Engineer: A lone phenylalanine is the only aromatic residue at this mostly helical site on an ArsR family transcriptional regulator.

The target sequence is: MKIIKSVDIFKALADENRLRIISLLLTKELCVCEIEASLEMSQSNVSRHLTKLKTSGIVDSRKDSQWVYYKISENFRDNNMELINYLIATFRNESLLIDDIARLQKLDSREFICK

The starting design, a 92-residue minibinder, is: GKKLSKKQKKEKKKIKKELPKALKKVVKRAKKRIKELKEEAKEEIKEAGGDKEEEAKIRARALKRINFAEDSGGFAMFALIAKAESEIKALQ

Co-folded model of the target and the binder:
């Protein structure tokens, strides 16, 4: 792995809101509106962070009809398993991130559907 | 243990009732993903045409992806359990 690629990854991870997005995506693939609702963040703010995560190679997107979905990139995951294990382990200790996932669970319970 | 008010007892029961439903969804999603990964690997191995080195690479990659699906599910379940426990503790 080139050192320049590693720098881009660490730069993308060095932001509280991007770590919040990553924590949600570590549980499942999500559409942008699910991320907005779970983090209580504006669409423009979420989109800006998702762009940085995508450019760094950490997440991938796909379109399904009129909705855009994001997930942890399979290539990133396959090549950075130890880093992902570290993130999961440390995120378990962060009440902010646990609260974010709980809000996501409430959306699932209410059968939330992206519009 | 601590005595709970009638309202607190009702909220505790609701949390304990909803948690297994949420966990079941997480397990179902993880199992579906693992099944897909196994089937994908079977097709890739068939396409390898008996090439042992390529088969080993396919199996190693599939194992990595299956492990992630399990770890992802575990993280989601941990978060759900931790939140439910925190909510019950706050009632006391």
């Amino acid at each position: 792995m080139k050192i320049i690629k590693s720098v881009d990854i660490f730069k993308a991870l060095a932001d509280e809101n991007r770590l919040r997005i990553i924590s949600l995506l570590l549980t499942k693939e999500l559409c942008v509106c699910e991320i907005e609702a779970s983090l209580e963040m504006s669409q423009s703010n979420v989109s800006r962070h998702l762009t940085k995560l995508k450019t760094s190679g950490i997440v991938d997107s796909r379109k399904d009809s009129q909705w855009v979905y994001y997930k942890i990139s399979e290539n990133f995951r396959d090549n950075n398993m130890e880093l992902i294990n570290y993130l999961i382990a440390t995120f378990r200790n962060e009440s902010l991130l646990i609260d974010d996932i709980a809000r996501l669970q409430k959306l699932d319970s209410r059968e939330f559907i992206c519009k | 243990g601590k005595k709970l008010s009638k309202k607190q007892k009702k909220e505790k029961k609701k949390i304990k009732k909803e948690l297994p439903k949420a966990l079941k969804k997480v397990v179902k999603r993880a199992k579906k993903r693992i099944k897909e990964l196994k089937e994908e690997a079977k097709e890739e191995i068939k396409e390898a045409g008996g090439d042992k080195e390529e088969e080993a690479k396919i199996r190693a990659r599939a194992l990595k992806r299956i492990n992630f699906a399990e770890d992802s599910g575990g993280f989601a379940m941990f978060a759900l359990i931790a939140k439910a426990e925190s909510e019950i503790k706050a009632l006391q």

How do they meet?

Analyst: Every structure and outcome here is a computed prediction, with no experiment behind it. The binder's second helix makes most of the contact, laying Phe68, Phe75 and Phe78 against the target. That lone phenylalanine, the target's Phe91, lies beside the binder's Phe75.

Engineer: The binder's Ala76 rests against the target's Thr27. Is predicted binding after A76D up, down or flat?

Analyst: Down, and the variant has no reliable pose. A carboxylate may be costly to shield from water here without a partner charge. The starting design stays.

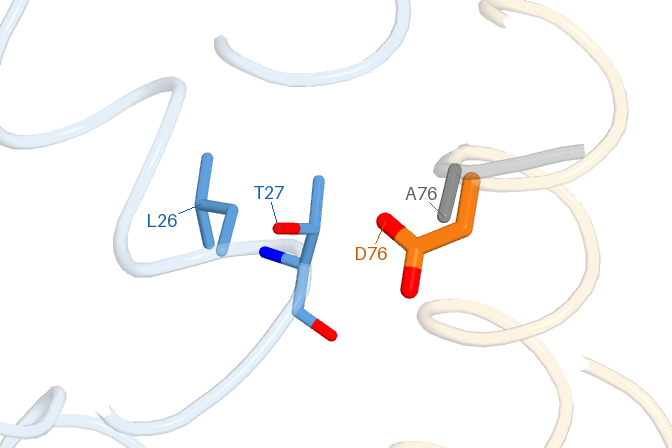
A76D overlaid on the earlier pose near the target's Leu26 and Thr27, with the old side chain gray, the new one orange and target residues blue. Throughout, dashed lines are the polar contacts of just the one model drawn; only those that persist from model to model count as bonds in the text.

Engineer: Phe78 lies against the target's Arg92 and Ile98. After F78L, is the binder predicted to bind more or less avidly?

Analyst: Less avidly, it seems, with its placement uncertain. Leucine may lose the ring's fit along the arginine while offering nothing to its charge. Phe78 stays.

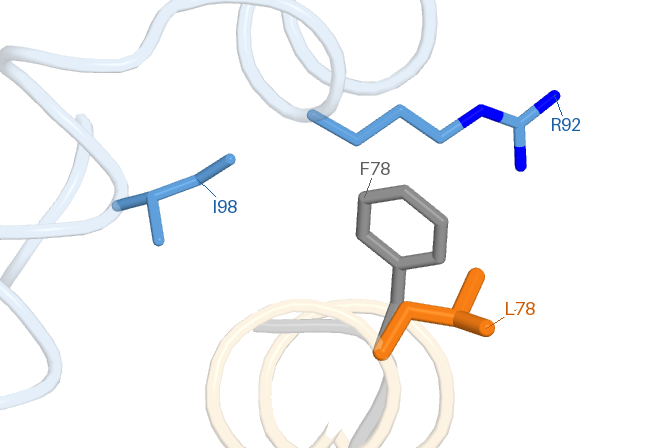
F78L with the target's Arg92 and Ile98.

Engineer: Glu55, in the second helix, makes no lasting target contact. Is E55D harmful or helpful to the modelled complex?

Analyst: Helpful, so it carries forward. Asp55 makes no lasting contact either, and the binder's Lys25 loses a hydrogen bond to the backbone of the target's Asp108. The contacts don't explain the gain.

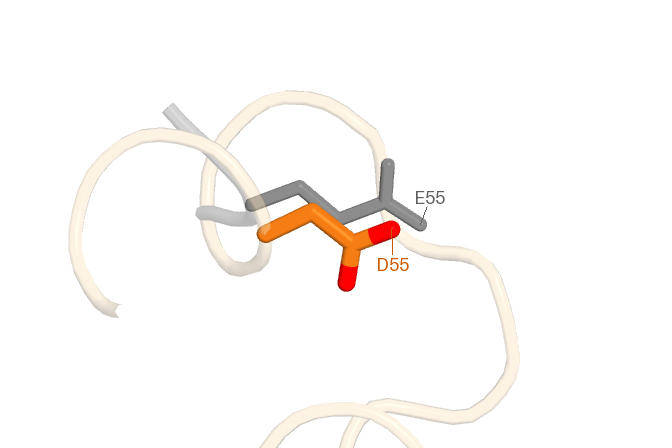
E55D, with no target residue close enough to draw.

Engineer: Back at Phe78, beside the target's Arg92 and Ile98, which way does predicted binding go with F78W?

Analyst: Far down, with no dependable pose. The larger ring may not fit between those neighbours. With leucine also worse, a hydrophobic side chain alone seems insufficient. Phe78 remains.

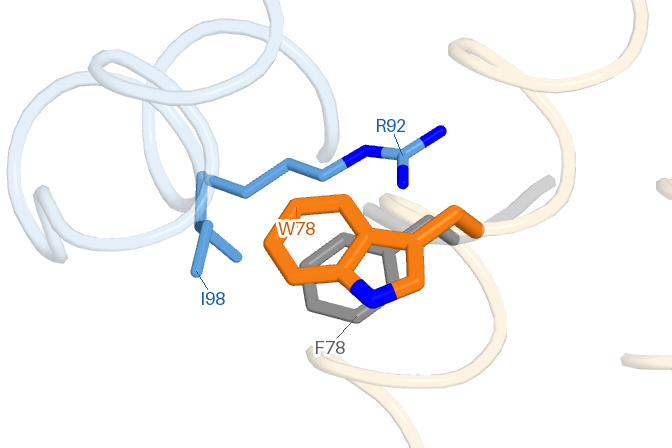
F78W with the target's Arg92 and Ile98.

Engineer: Phe68 touches the target's Leu26, Arg77 and Ile84. Does F68W make expected binding more or less avid?

Analyst: More avid, it seems, and the swap is kept. Trp68 holds those contacts and reaches the target's Ile72, so the indole probably fills this hydrophobic patch better. The salt bridge to the target's Glu74 also passes from the binder's Arg33 to Arg65, and Ser72 settles against the target's Thr27, while Lys64 leaves the target's Asp78 and Met81.

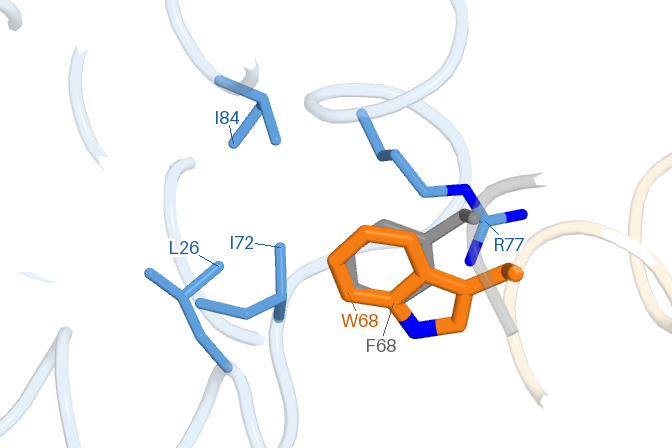
F68W with the target's Leu26, Ile72, Arg77 and Ile84.

Engineer: At Ala76, against the target's Thr27, does A76F harm or help the predicted complex?

Analyst: It does considerable harm and leaves the pose unresolved. Perhaps this ring forces an adjustment and offers no polar contact in return. Alanine stays.

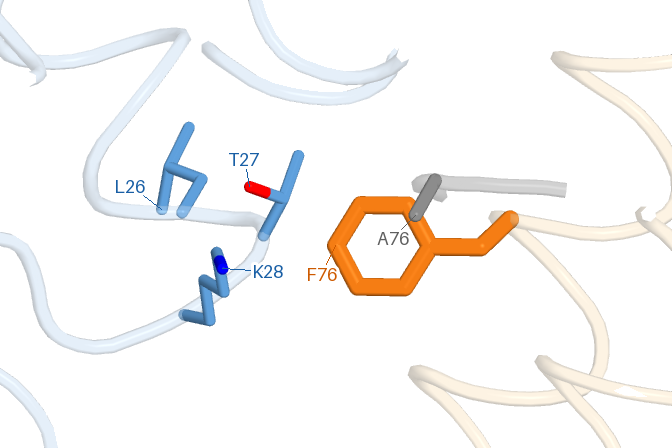
A76F overlaid on the earlier pose near the target's Leu26, Thr27 and Lys28.

Engineer: Phe75 nestles among the target's Ser23, Leu26, Thr27, Ile88, Phe91, Arg92 and Ile101. Modelled binding after F75Y: up, down or flat?

Analyst: Up. Tyr75 keeps all those neighbours and adds a hydrogen bond to the target's Ser23, while the binder's Lys83 gains contact with the target's Ile98. The serine likely gives the hydroxyl the partner it needs in largely nonpolar surroundings. The best design so far now carries E55D+F68W+F75Y.

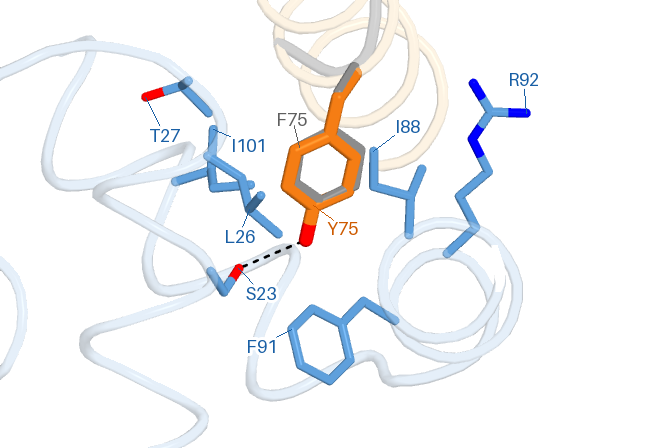
F75Y with target residues including Ser23, Leu26, Ile88 and Phe91.

Engineer: Trp68 covers the target's Leu26, Ile72, Arg77 and Ile84. Should we expect more or less avid binding after W68D?

Analyst: Much less avid, it seems, and no convincing pose emerges. Aspartate could in principle pair with the arginine, but it probably leaves the hydrophobic patch bare. Trp68 stays.

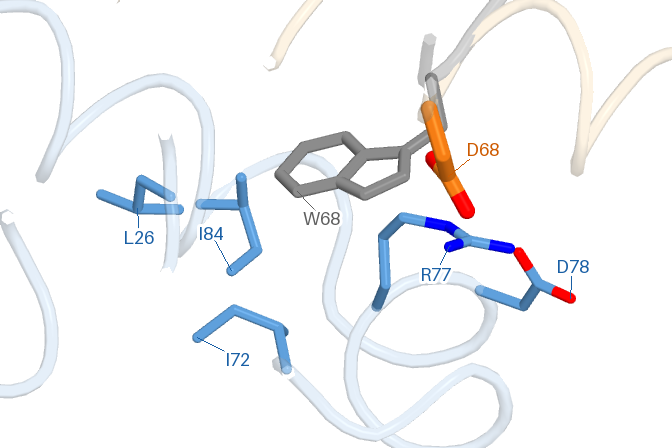
W68D overlaid on the earlier pose near the target's Leu26, Ile72, Arg77, Asp78 and Ile84.

Engineer: Ala76 still touches the target's Thr27. Is A76W predicted to be harmful or helpful?

Analyst: Neither; roughly neutral, so alanine remains. Trp76 lies against the target's Thr27 and Lys28 and hydrogen-bonds to its Gln105, while the binder's Arg29 gains a salt bridge to the target's Asp108. Size alone therefore can't explain phenylalanine's loss. The hydrogen bond may offset the bulk, though the binder has also acquired Tyr75 since then.

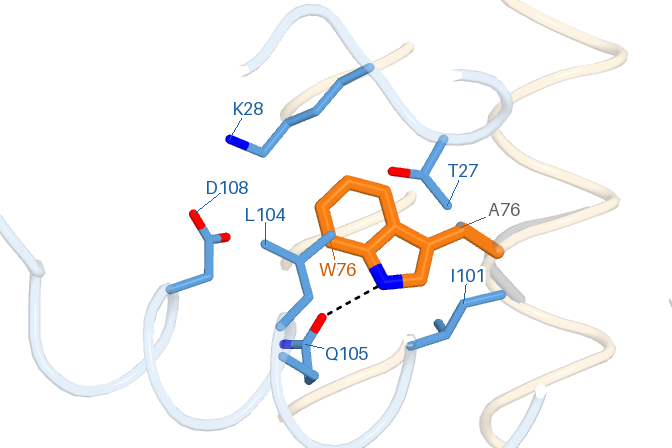
A76W with target residues including Thr27, Lys28, Gln105 and Asp108.

Engineer: Ile45, in the first helix, has no regular contact with the target. Where does I45L send computed binding?

Analyst: It stays about flat, and the swap isn't kept. Leu45 is also off the interface, which probably explains it. The binder's Lys83 slips off the target's Ile98 at little apparent cost.

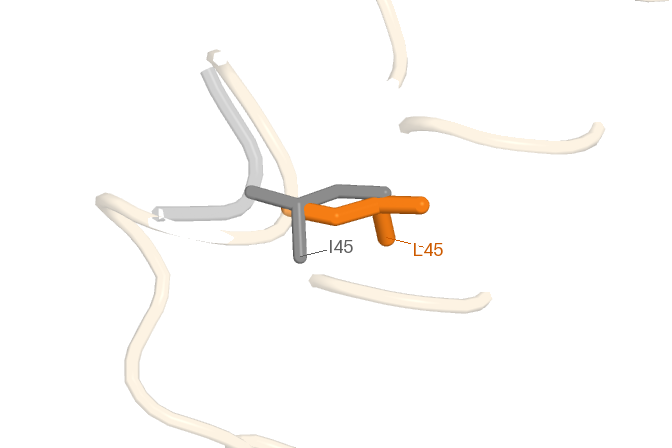
I45L, with no target residue in drawing range.

Engineer: Ala62 doesn't steadily touch the target. With A62L, is modelled binding more or less avid?

Analyst: Apparently neither; it looks unchanged. The longer side chain still finds no stable partner on the target, so its extra surface presumably goes unused. Ala62 stays.

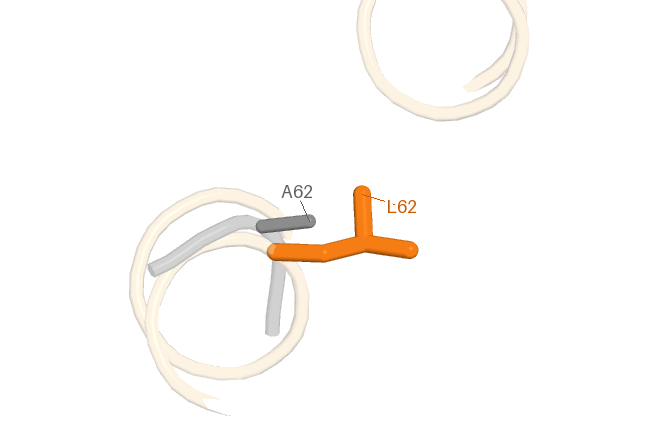
A62L, with no target residue near enough to show.

Engineer: Lys89, near the binder's end, also lacks a steady contact. Does K89L hurt or help the modelled complex?

Analyst: It is roughly neutral. Leu89 gains no contact, and the lost charge seems to matter little here. Lys89 stays.

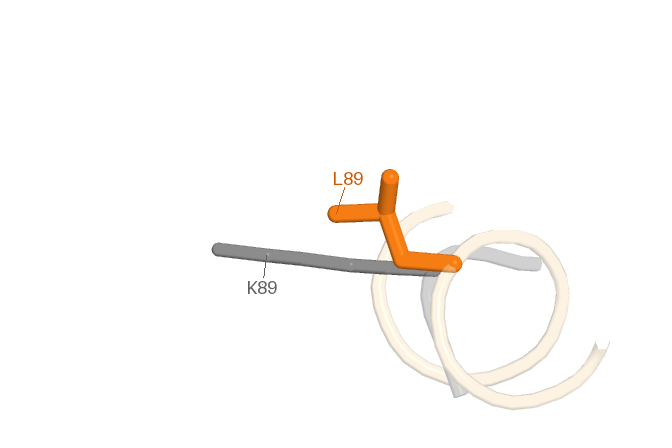
K89L, with no target residue drawn.

Engineer: In the best design so far, Phe78 leans on the target's Arg92. Is predicted binding up, down or flat after F78E?

Analyst: About flat. Glu78 forms a salt bridge with that arginine, plausibly replacing what the ring supplies, something neither leucine nor tryptophan could do through charge. The binder's Arg65 also eases off the target's Glu74 and nears its like-charged Arg77. Phe78 is retained.

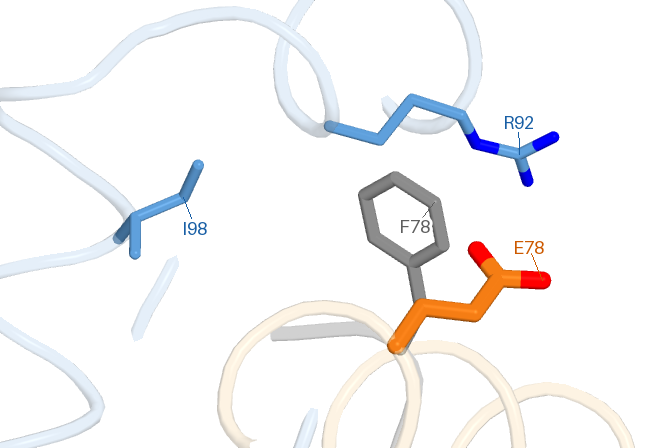
F78E with the target's Arg92 and Ile98.

Engineer: Asp71 has no consistent target contact. After D71L, is the binder expected to hold on more or less avidly?

Analyst: More avidly, it seems, and this becomes the best design so far. Leu71 meets the target's Ile88, and the binder's Trp68 now also touches the target's Met81. Replacing a charge with a nonpolar side chain probably extends the hydrophobic face between Trp68 and Tyr75.

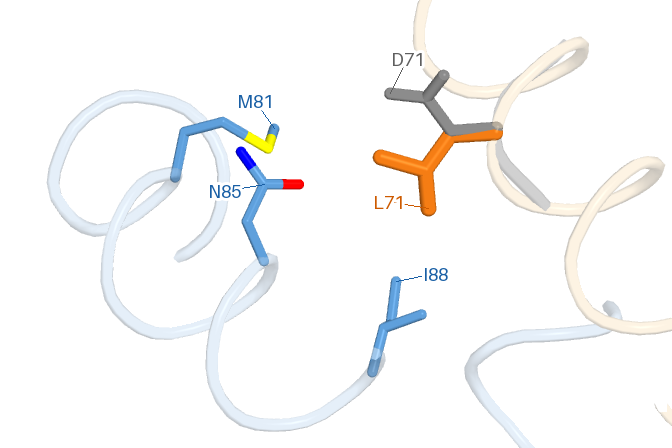
D71L with the target's Met81, Asn85 and Ile88.

Engineer: Arg65 lies against the target's Glu74 and forms a salt bridge with it. Is R65D harmful or helpful in the prediction?

Analyst: Neither, roughly. Asp65 sits near the like charge of that glutamate but pairs with the target's Arg77. The binder's Arg61 also comes near that arginine and bridges to the target's Asp78. This mixed patch seems to offer a partner to either charge. Arg65 stays.

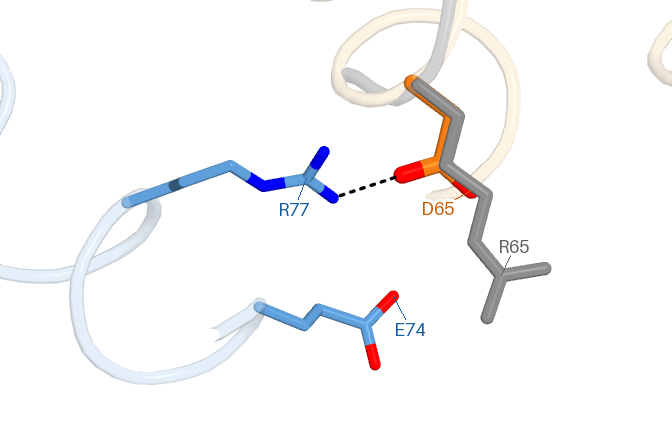
R65D with the target's Glu74 and Arg77.

Engineer: Asn67 makes no persistent target contact. Does modelled binding rise, fall or stay flat with N67S?

Analyst: It stays about flat. Ser67 doesn't engage the target either, so it likely faces away despite being next to Trp68. Asn67 is kept.

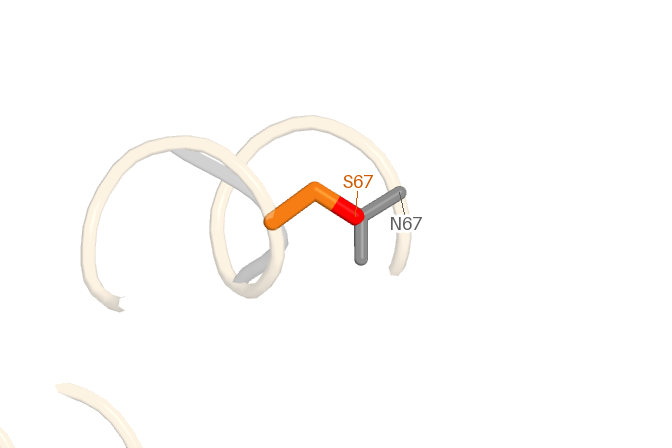
N67S, with no target residue close enough to include.

Engineer: Arg61 only grazes the target's Glu74. Is predicted binding more or less avid after R61L?

Analyst: Far less avid, it seems. Leu61 has no steady contact, and the pose shifts: the binder's Ser72 leaves the target's Thr27, and Arg29 moves away from the target's Lys28. The arginine's charge may help orient the binder near the target's acidic residues, but so faint a contact doesn't explain so large a loss. Arg61 stays.

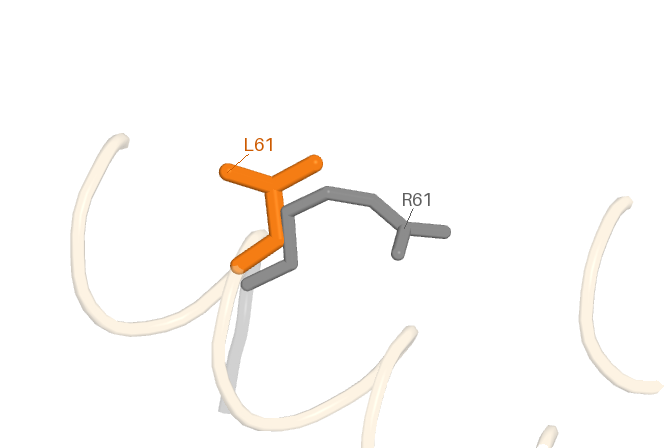
R61L with the old binder overlaid on the new pose and no target residue close enough to draw.

Engineer: Lys83 lies along the target's Ile98 and Ala102 and forms a salt bridge with its Asp99. Does K83Y harm or help the computed complex?

Analyst: It is very harmful, leaving no trustworthy pose. Lysine offers a flexible nonpolar stem and a charged tip, and a rigid, neutral ring probably can't do both jobs. Lys83 stays.

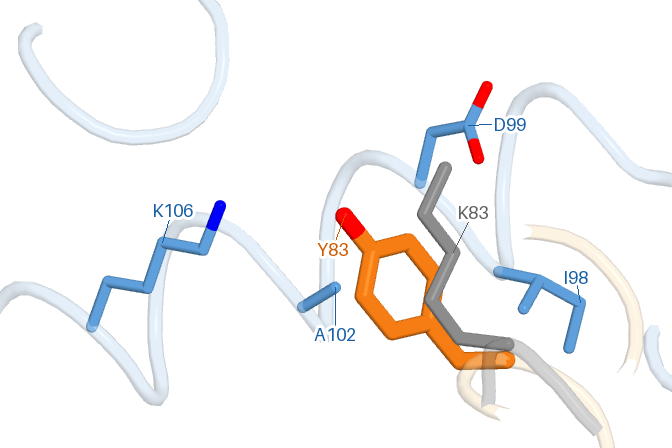
K83Y overlaid on the earlier pose near the target's Ile98, Asp99, Ala102 and Lys106.

Engineer: Val26, in the binder's first helix, has no lasting target contact. Predicted binding after V26I: up, down or flat?

Analyst: About flat. The binder's Ile26 makes no lasting contact either, so the added carbon probably means little to the interface. Valine remains.

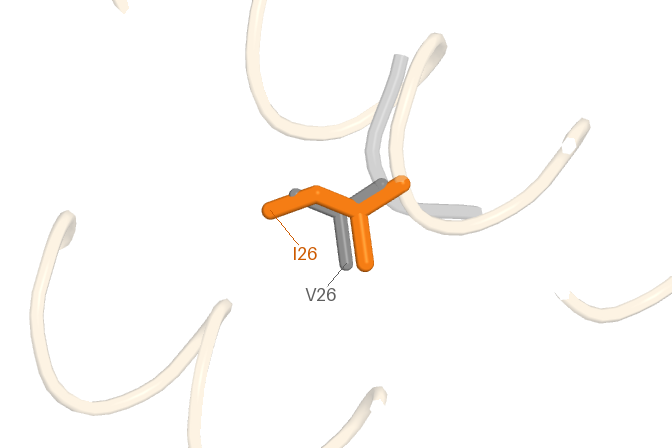
V26I, with no target residue within drawing distance.

Engineer: Which design comes out best overall?

Analyst: The one carrying E55D+F68W+D71L+F75Y. It is predicted to bind far better than the start, with a confidently modelled interface.

Its sequence is: GKKLSKKQKKEKKKIKKELPKALKKVVKRAKKRIKELKEEAKEEIKEAGGDKEEDAKIRARALKRINWAELSGGYAMFALIAKAESEIKALQ

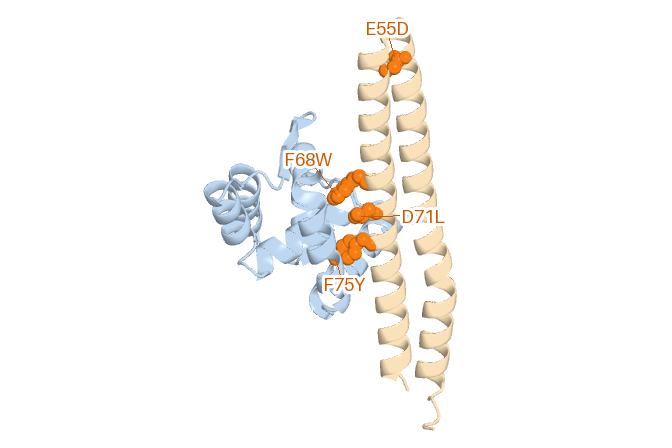
The whole final complex, with the target pale blue, the binder pale orange and side chains that differ from the start as orange spheres.

Engineer: So what does this target want from a binder?

Analyst: The predictions favor a hydrophobic stripe along one helix. On the binder, that means tryptophan at 68 over the target's Leu26, Ile72, Met81 and Ile84, leucine at 71 against its Ile88, and tyrosine at 75 beside its Phe91, hydrogen-bonded to its Ser23. Binder position 78 suits phenylalanine or glutamate facing the target's Arg92. Alanine suffices at 76, where tryptophan is tolerated.

At the edges, they favor keeping Lys83 paired with the target's Asp99, and keeping Arg61 despite its faint contact, while 65 accepts either charge. They disfavor aspartate at 68 or 76, phenylalanine at 76, leucine at 61 or 78, tryptophan at 78 and tyrosine at 83. Swaps that stay off the interface mostly change little, apart from the unexplained predicted gain with Asp55.